Biochemist: The target is the 23S rRNA (uridine(2479)-2'-O)-methyltransferase of Streptomyces viridochromogenes.

Target sequence: MARSRGERTPAARRITSRNARFQQWQALLGNRNKRTRAGEFLVMGVRPISLAVEHGWPVRTLLYDGQRELSKWARELLRTVRTEQIAMAPDLLMELGEKNEAPPEVVAVVEMPADDLDRIPVREDFLGVLFDRPTSPGNIGSIIRSADALGAHGLIVAGHAADVYDPKSVRSSTGSLFSLPAVRVPSPGEVMDWVEARRAAGTPIVLVGTDEHGDCDVFDFDFTQPTLLLIGNETAGLSNAWRTLCDYTVSIPMAGSASSLNAANAATAILYEAVRQRISGRTATTP

Starting minibinder: DDDPDVKWDERWQSTLLNFLERVDARIAERRAAGDTSGHAFRGFMERRQMRLAYLAEYDRRHA

The predicted pose of the binder on its target:
Amino acid sequence: MARSRGERTPAARRITSRNARFQQWQALLGNRNKRTRAGEFLVMGVRPISLAVEHGWPVRTLLYDGQRELSKWARELLRTVRTEQIAMAPDLLMELGEKNEAPPEVVAVVEMPADDLDRIPVREDFLGVLFDRPTSPGNIGSIIRSADALGAHGLIVAGHAADVYDPKSVRSSTGSLFSLPAVRVPSPGEVMDWVEARRAAGTPIVLVGTDEHGDCDVFDFDFTQPTLLLIGNETAGLSNAWRTLCDYTVSIPMAGSASSLNAANAATAILYEAVRQRISGRTATTP
Amino acid sequence: DDDPDVKWDERWQSTLLNFLERVDARIAERRAAGDTSGHAFRGFMERRQMRLAYLAEYDRRHA
């Protein structure tokens, strides 16, 4: 519901019981279908909320602790963000927050962007990540954070997966969710339509999967070309469909007794190699 | 079902045909360079076989 009132607002609204609105927000914590149907999700923490506002994500409601003196940050946020603001009892805010933590000072109800692959910019130096059927919201958030930090242009979360907008994903992204486009696309065919359209438009995107026994070591692959890096599921790896669609596969050389890395760690290692090559302006190897 | 997110329609067939063409180009490049015994060449051949198997499955579903 949009508010169209002027700067002078009515007396602050309060929620002190588990009314219908509270129950709707509470459902967003664990119910991805409810998040998708409502088109909204919950954001907590100074940095994530600040980045959501900075990057222009619509904030539908700010829920704040009505019983304590707010921090300087929270007072400035409430003064500058023009949206519905609701004072909430601390025990209700605690129910929206992480279990076994202090109540959050502010919870933002943020609108989801459309799941539109065109949110991901594609240019001659394209570097993107596709995460196939992730099972861990924490890994999704970690990959978003690493991809943002290392200058990737977007993330595609493919298949039936843990949700990008799960509170754990949002939290582990540490605000990078709001600057790096993350798009949920279940169907491989839809992703490939987008890839083919970008190829036809002049960007020859290469699909690069990971494999214990890949076509070459990660250090020998030329990541200066436009690349979509495919990261497999934490337990099963890439689906057969995505393995079929790889143009190339790469291996991370292992020296110790472990045979593989955690999915987020593998993505970070490969992205770092891609960045290293792009900074130096050369490939890692010669024939 | 290993691929529950695959819709077996003409979009998927076209995708497979496009990638078959791409892998065949990579195989031809390796043959021209005399590089047919390494991991990369075997990987291309394996993925080619997978694409052919998927195209056969597409045809079976549309018979």

Every structure, gain, loss and neutral effect here is computed rather than measured. What does arginine in place of the binder's His39 do?

Structural biologist: Predicted binding is far stronger. His39, on helix 2, only grazes the target's Gly214 and Asp215. Arginine hydrogen-bonds to the Gly214 backbone, lies against Asp215 and Cys216, and forms a salt bridge with Asp217. Its reach and positive charge probably suit this acidic loop. This variant becomes the template for the next step.

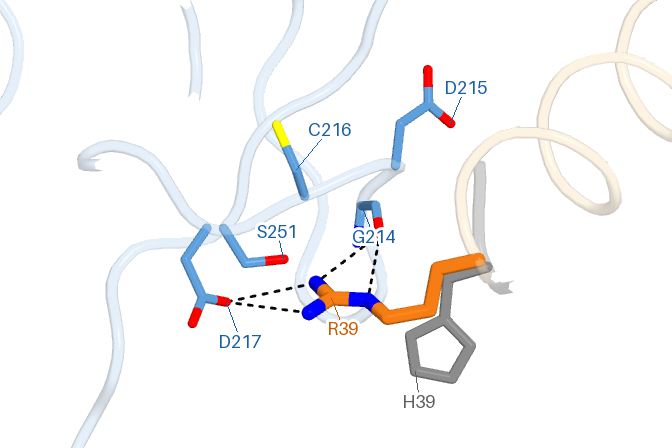
Arginine (orange) in place of His39 (gray), with target residues Gly214, Asp215, Cys216 and Asp217 in blue. Here and below, any dashes link polar atoms that lie close in one sampled model; the text follows the consensus of the predictions, so the two can differ.

Biochemist: What about serine in place of Arg11 and arginine in place of Ser14, on helix 1?

Structural biologist: The pair ranks higher, and both join the template. Arg11's salt bridge with the target's Asp193 gives way to a hydrogen bond from serine, while position 14 has no consistent partner before or after in this step. These contacts don't explain the gain, and neither mutation can be credited alone.

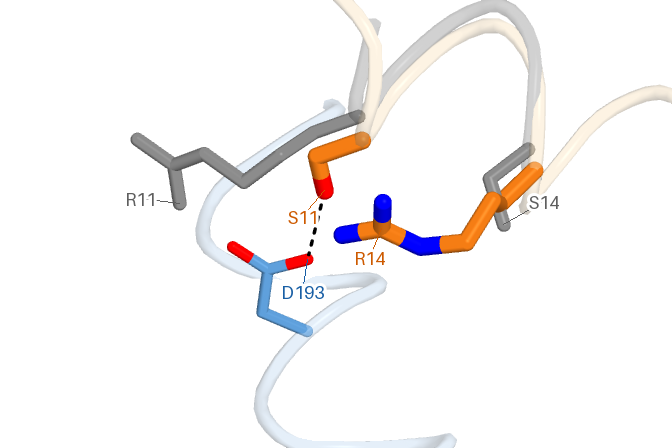
Serine in place of Arg11 and arginine in place of Ser14, with target Asp193.

Biochemist: And histidine in place of Asn18, with tryptophan in place of Arg51?

Structural biologist: Predicted affinity is far lower, so the template stays. Asn18 only brushes the target's Glu196, whereas Arg51, on helix 2, hydrogen-bonds to the target backbone at Thr244 and Cys246. The variant cannot be placed reliably, so its contacts are unknown. Tryptophan may be too bulky, but histidine could also be responsible.

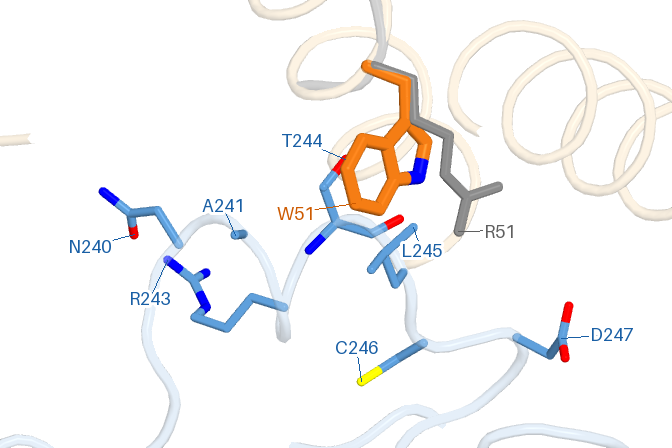
Tryptophan in place of Arg51, overlaid on the template's pose near target Thr244 and Cys246.

Biochemist: What happens with alanine in place of Arg51, by itself?

Structural biologist: It is predicted to stabilize the complex, and it is carried forward. Alanine gives up arginine's hydrogen bonds and hardly reaches the target's Thr244. Elsewhere, some contacts go, but the binder's Lys7, Thr15 and Asn18 settle against the target's Ser187, Leu245 and Glu196, respectively. A smaller side chain may let the binder seat better.

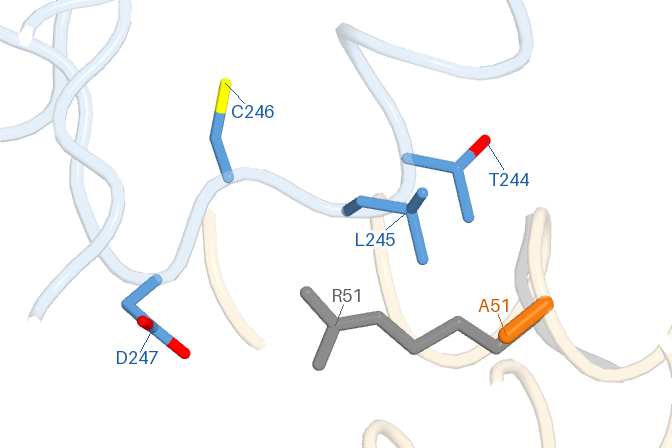
Alanine in place of Arg51, near target Thr244, Leu245 and Cys246.

Biochemist: How does tyrosine in place of Arg30 fare?

Structural biologist: It ranks about the same and is not kept. Arg30, on helix 1, rests on the target's Pro287 and hydrogen-bonds to its backbone; tyrosine finds no lasting partner. That contact may matter little, or a regained hydrogen bond from binder Arg26 to target Tyr248 may compensate.

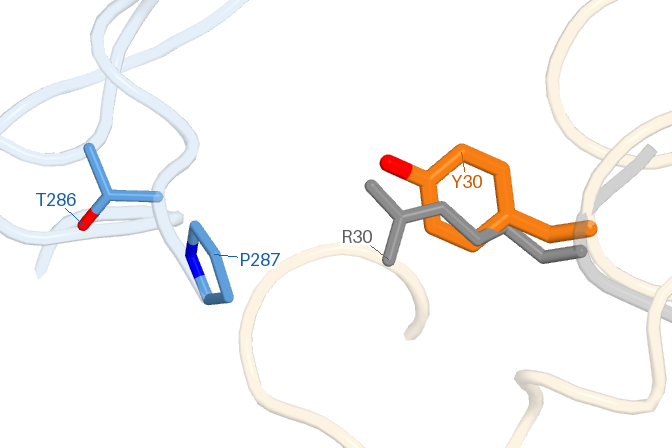
Tyrosine in place of Arg30, with target Thr286 and Pro287.

Biochemist: And arginine in place of Phe19?

Structural biologist: Predicted affinity is essentially unchanged, so phenylalanine stays. Its ring, on helix 1, sits against the target's Thr244 and Leu245. Arginine preserves that packing and adds hydrogen bonds to the Thr244 and Cys246 backbones, plus a salt bridge with Asp247. The cost of stripping water from the charge, or contacts lost elsewhere, may cancel those additions.

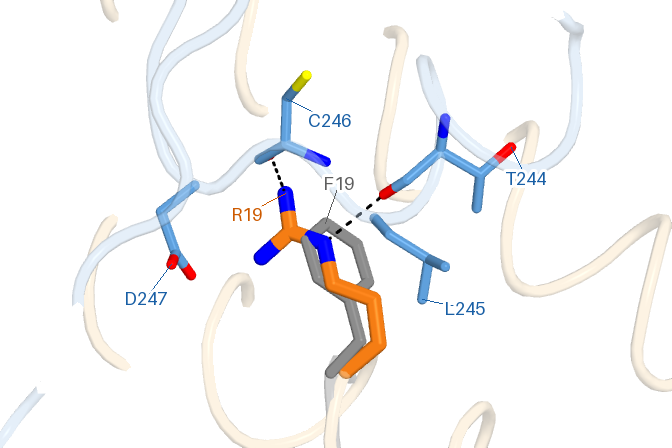
Arginine in place of Phe19, beside target Thr244, Leu245, Cys246 and Asp247.

Biochemist: What of isoleucine in place of Arg39 with asparagine in place of Arg47, both on helix 2?

Structural biologist: Predicted binding is weaker, and neither is adopted. Isoleucine loses the salt bridge to the target's Asp217 and merely skims His213 and Gly214. Asparagine still meets the target's Thr244, but lacks Arg47's salt bridge to Asp215 and hydrogen bond to the Cys246 backbone. This fits an acidic loop that favors long, positive side chains, though the step doesn't separate the two losses.

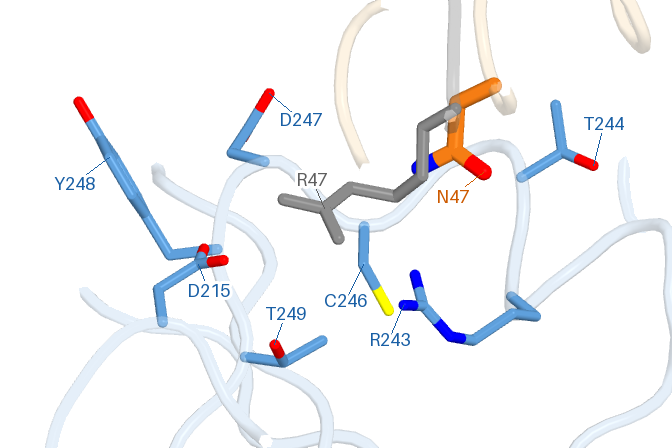
Asparagine in place of Arg47, with target Asp215, Thr244 and Cys246.

Biochemist: How about proline in place of Asp5 and alanine in place of Glu46?

Structural biologist: Together they are predicted to be damaging, so the template stands. Asp5, in the binder's opening loop, nestles against the target's Gly159 and hydrogen-bonds to His160, despite the like charge of Asp132 nearby. Proline has only a glancing contact with the target's Pro188. On helix 2, alanine removes Glu46's salt bridge to the target's Arg243. Either loss could matter, as could proline's rigid backbone.

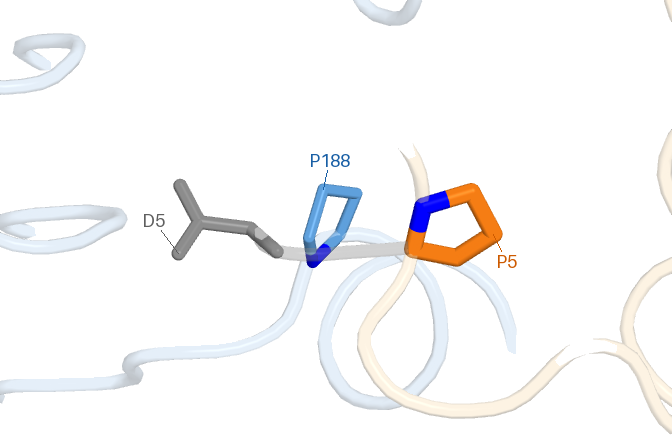
Proline in place of Asp5 near target Pro188, with the earlier binder overlaid on the new pose.

Biochemist: And valine in place of both Ala40 and Ala51?

Structural biologist: The pair is predicted to be tolerated, without a gain, and both alanines stay. Ala40, on helix 2, shares a backbone-to-backbone hydrogen bond with the target's Asp215. Val40 instead leans on the target's Asp215 and Tyr248, while Val51 meets Thr244 more fully. Both sites seem to have room for a modestly larger side chain.

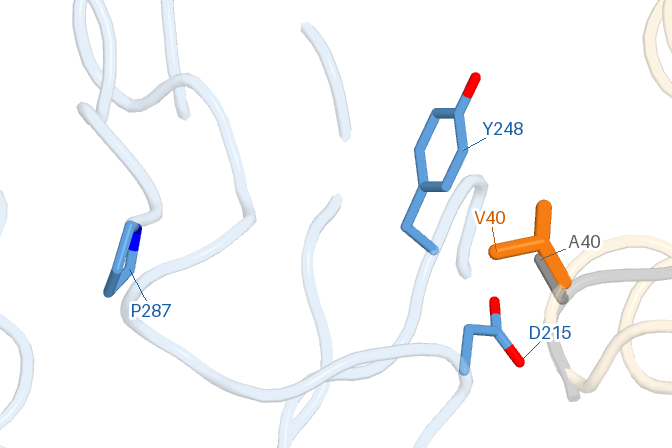
Valine in place of Ala40, near target Asp215 and Tyr248.

Biochemist: What does leucine in place of Ala40 do alone?

Structural biologist: It ranks about level with the template and is set aside. Like valine, it trades the backbone hydrogen bond for packing against the target's Asp215 and Tyr248, apparently an even exchange.

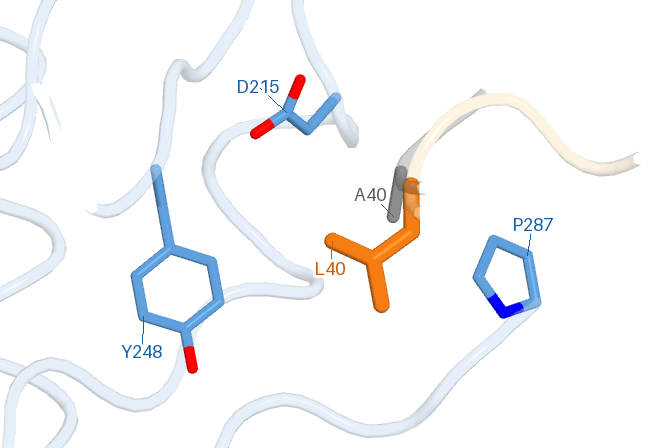
Leucine in place of Ala40, near target Asp215 and Tyr248.

Biochemist: What about phenylalanine in place of both Asn18 and Tyr54?

Structural biologist: Predicted binding is much the same, and neither is kept. Phe18 lies against the target's Glu196, as asparagine does. On helix 2, Phe54 retains tyrosine's packing with the target's Asn240, Ala241 and Thr244, but loses the hydrogen bond to the Ala241 backbone. The hydroxyl looks dispensable, at least in this pairing.

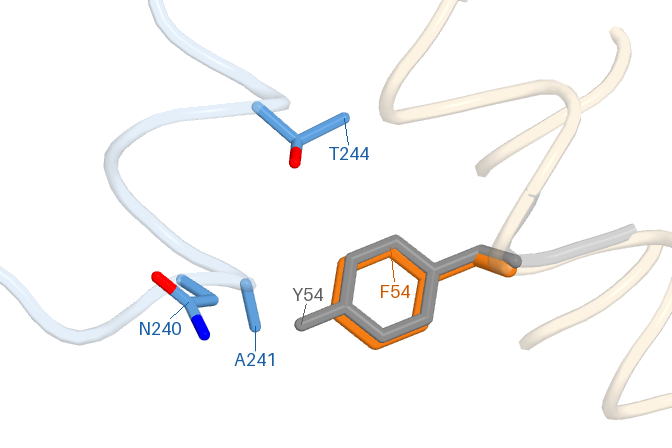
Phenylalanine in place of Tyr54, with target Asn240, Ala241 and Thr244.

Biochemist: And alanine in place of Arg22?

Structural biologist: The mutation is predicted to be neutral, leaving the template as it is. Arg22, on helix 1, forms a salt bridge with the target's Asp247 but also presses against its positively charged Arg199. Alanine engages neither, so an attraction and a repulsion may disappear together.

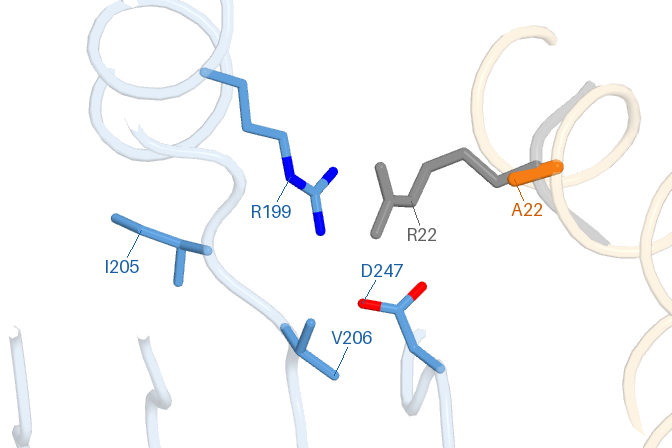
Alanine in place of Arg22, with target Arg199 and Asp247.

Biochemist: How does lysine in place of Phe19 compare?

Structural biologist: Predicted affinity hardly moves, and Phe19 remains. Lysine keeps the contact with the target's Leu245 and swaps packing against Thr244 for a hydrogen bond to the Cys246 backbone. As with arginine, its hydrocarbon stem may partly stand in for the ring.

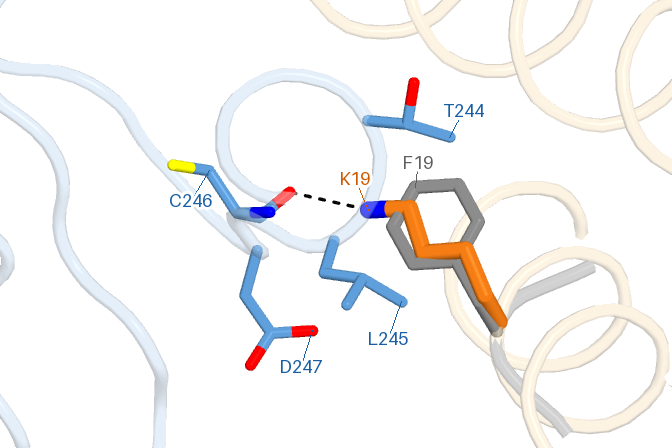
Lysine in place of Phe19, beside target Thr244, Leu245 and Cys246.

Biochemist: And alanine in place of Phe19 with phenylalanine in place of Arg26?

Structural biologist: This step ranks about the same and is not carried forward. Alanine scarcely reaches the target's Leu245. Phe26, also on helix 1, still covers the target's Asp247 and Tyr248, but without arginine's salt bridge and hydrogen bond to Asp247. The contacts don't show why these losses cost so little.

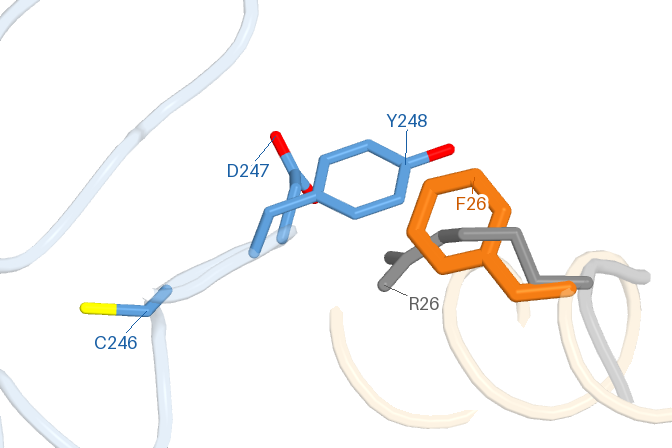
Phenylalanine in place of Arg26, with target Asp247 and Tyr248.

Biochemist: Which design ranks highest overall?

Structural biologist: The one with arginine in place of His39, serine in place of Arg11, arginine in place of Ser14 and alanine in place of Arg51. Its predicted binding is far stronger than the starting design's. The interface is modelled with confidence, and here the binder's Arg14 does form a salt bridge with the target's Asp193.

Its sequence: DDDPDVKWDESWQRTLLNFLERVDARIAERRAAGDTSGRAFRGFMERRQMALAYLAEYDRRHA

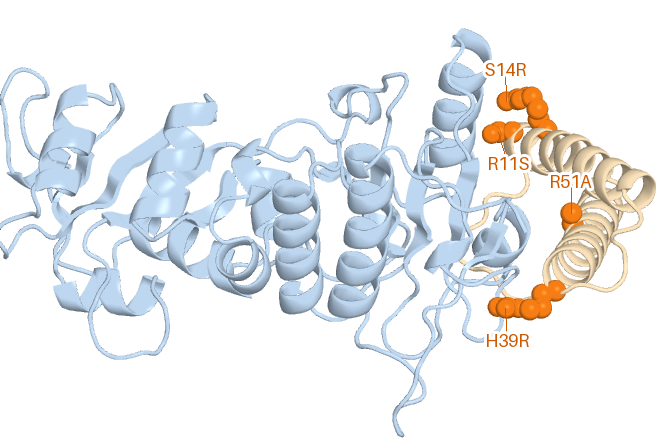
The whole final complex, with the target pale blue, the binder pale orange and the mutated side chains as orange spheres.

Biochemist: So what does this target want from a binder?

Structural biologist: The predictions most clearly favor arginine at binder position 39, facing the target's acidic Asp215 to Asp217 loop, and a small side chain at 51, by the target's Thr244. They also favor keeping the binder's Arg47, Asp5 and Glu46 for their polar contacts, and Ser11 with Arg14 near the target's Asp193, though that evidence comes from paired mutations. The binder's Trp12, Phe44 and Met50 provide nonpolar packing but are untested, and position 54 accepts either tyrosine or phenylalanine.

Binder positions 19, 22, 26, 30 and 40 tolerate the replacements tried, and extra contacts there bring no predicted gain. The predictions argue against removing the arginines at 39 and 47 together, losing both acids at 5 and 46, or combining tryptophan at 51 with histidine at 18.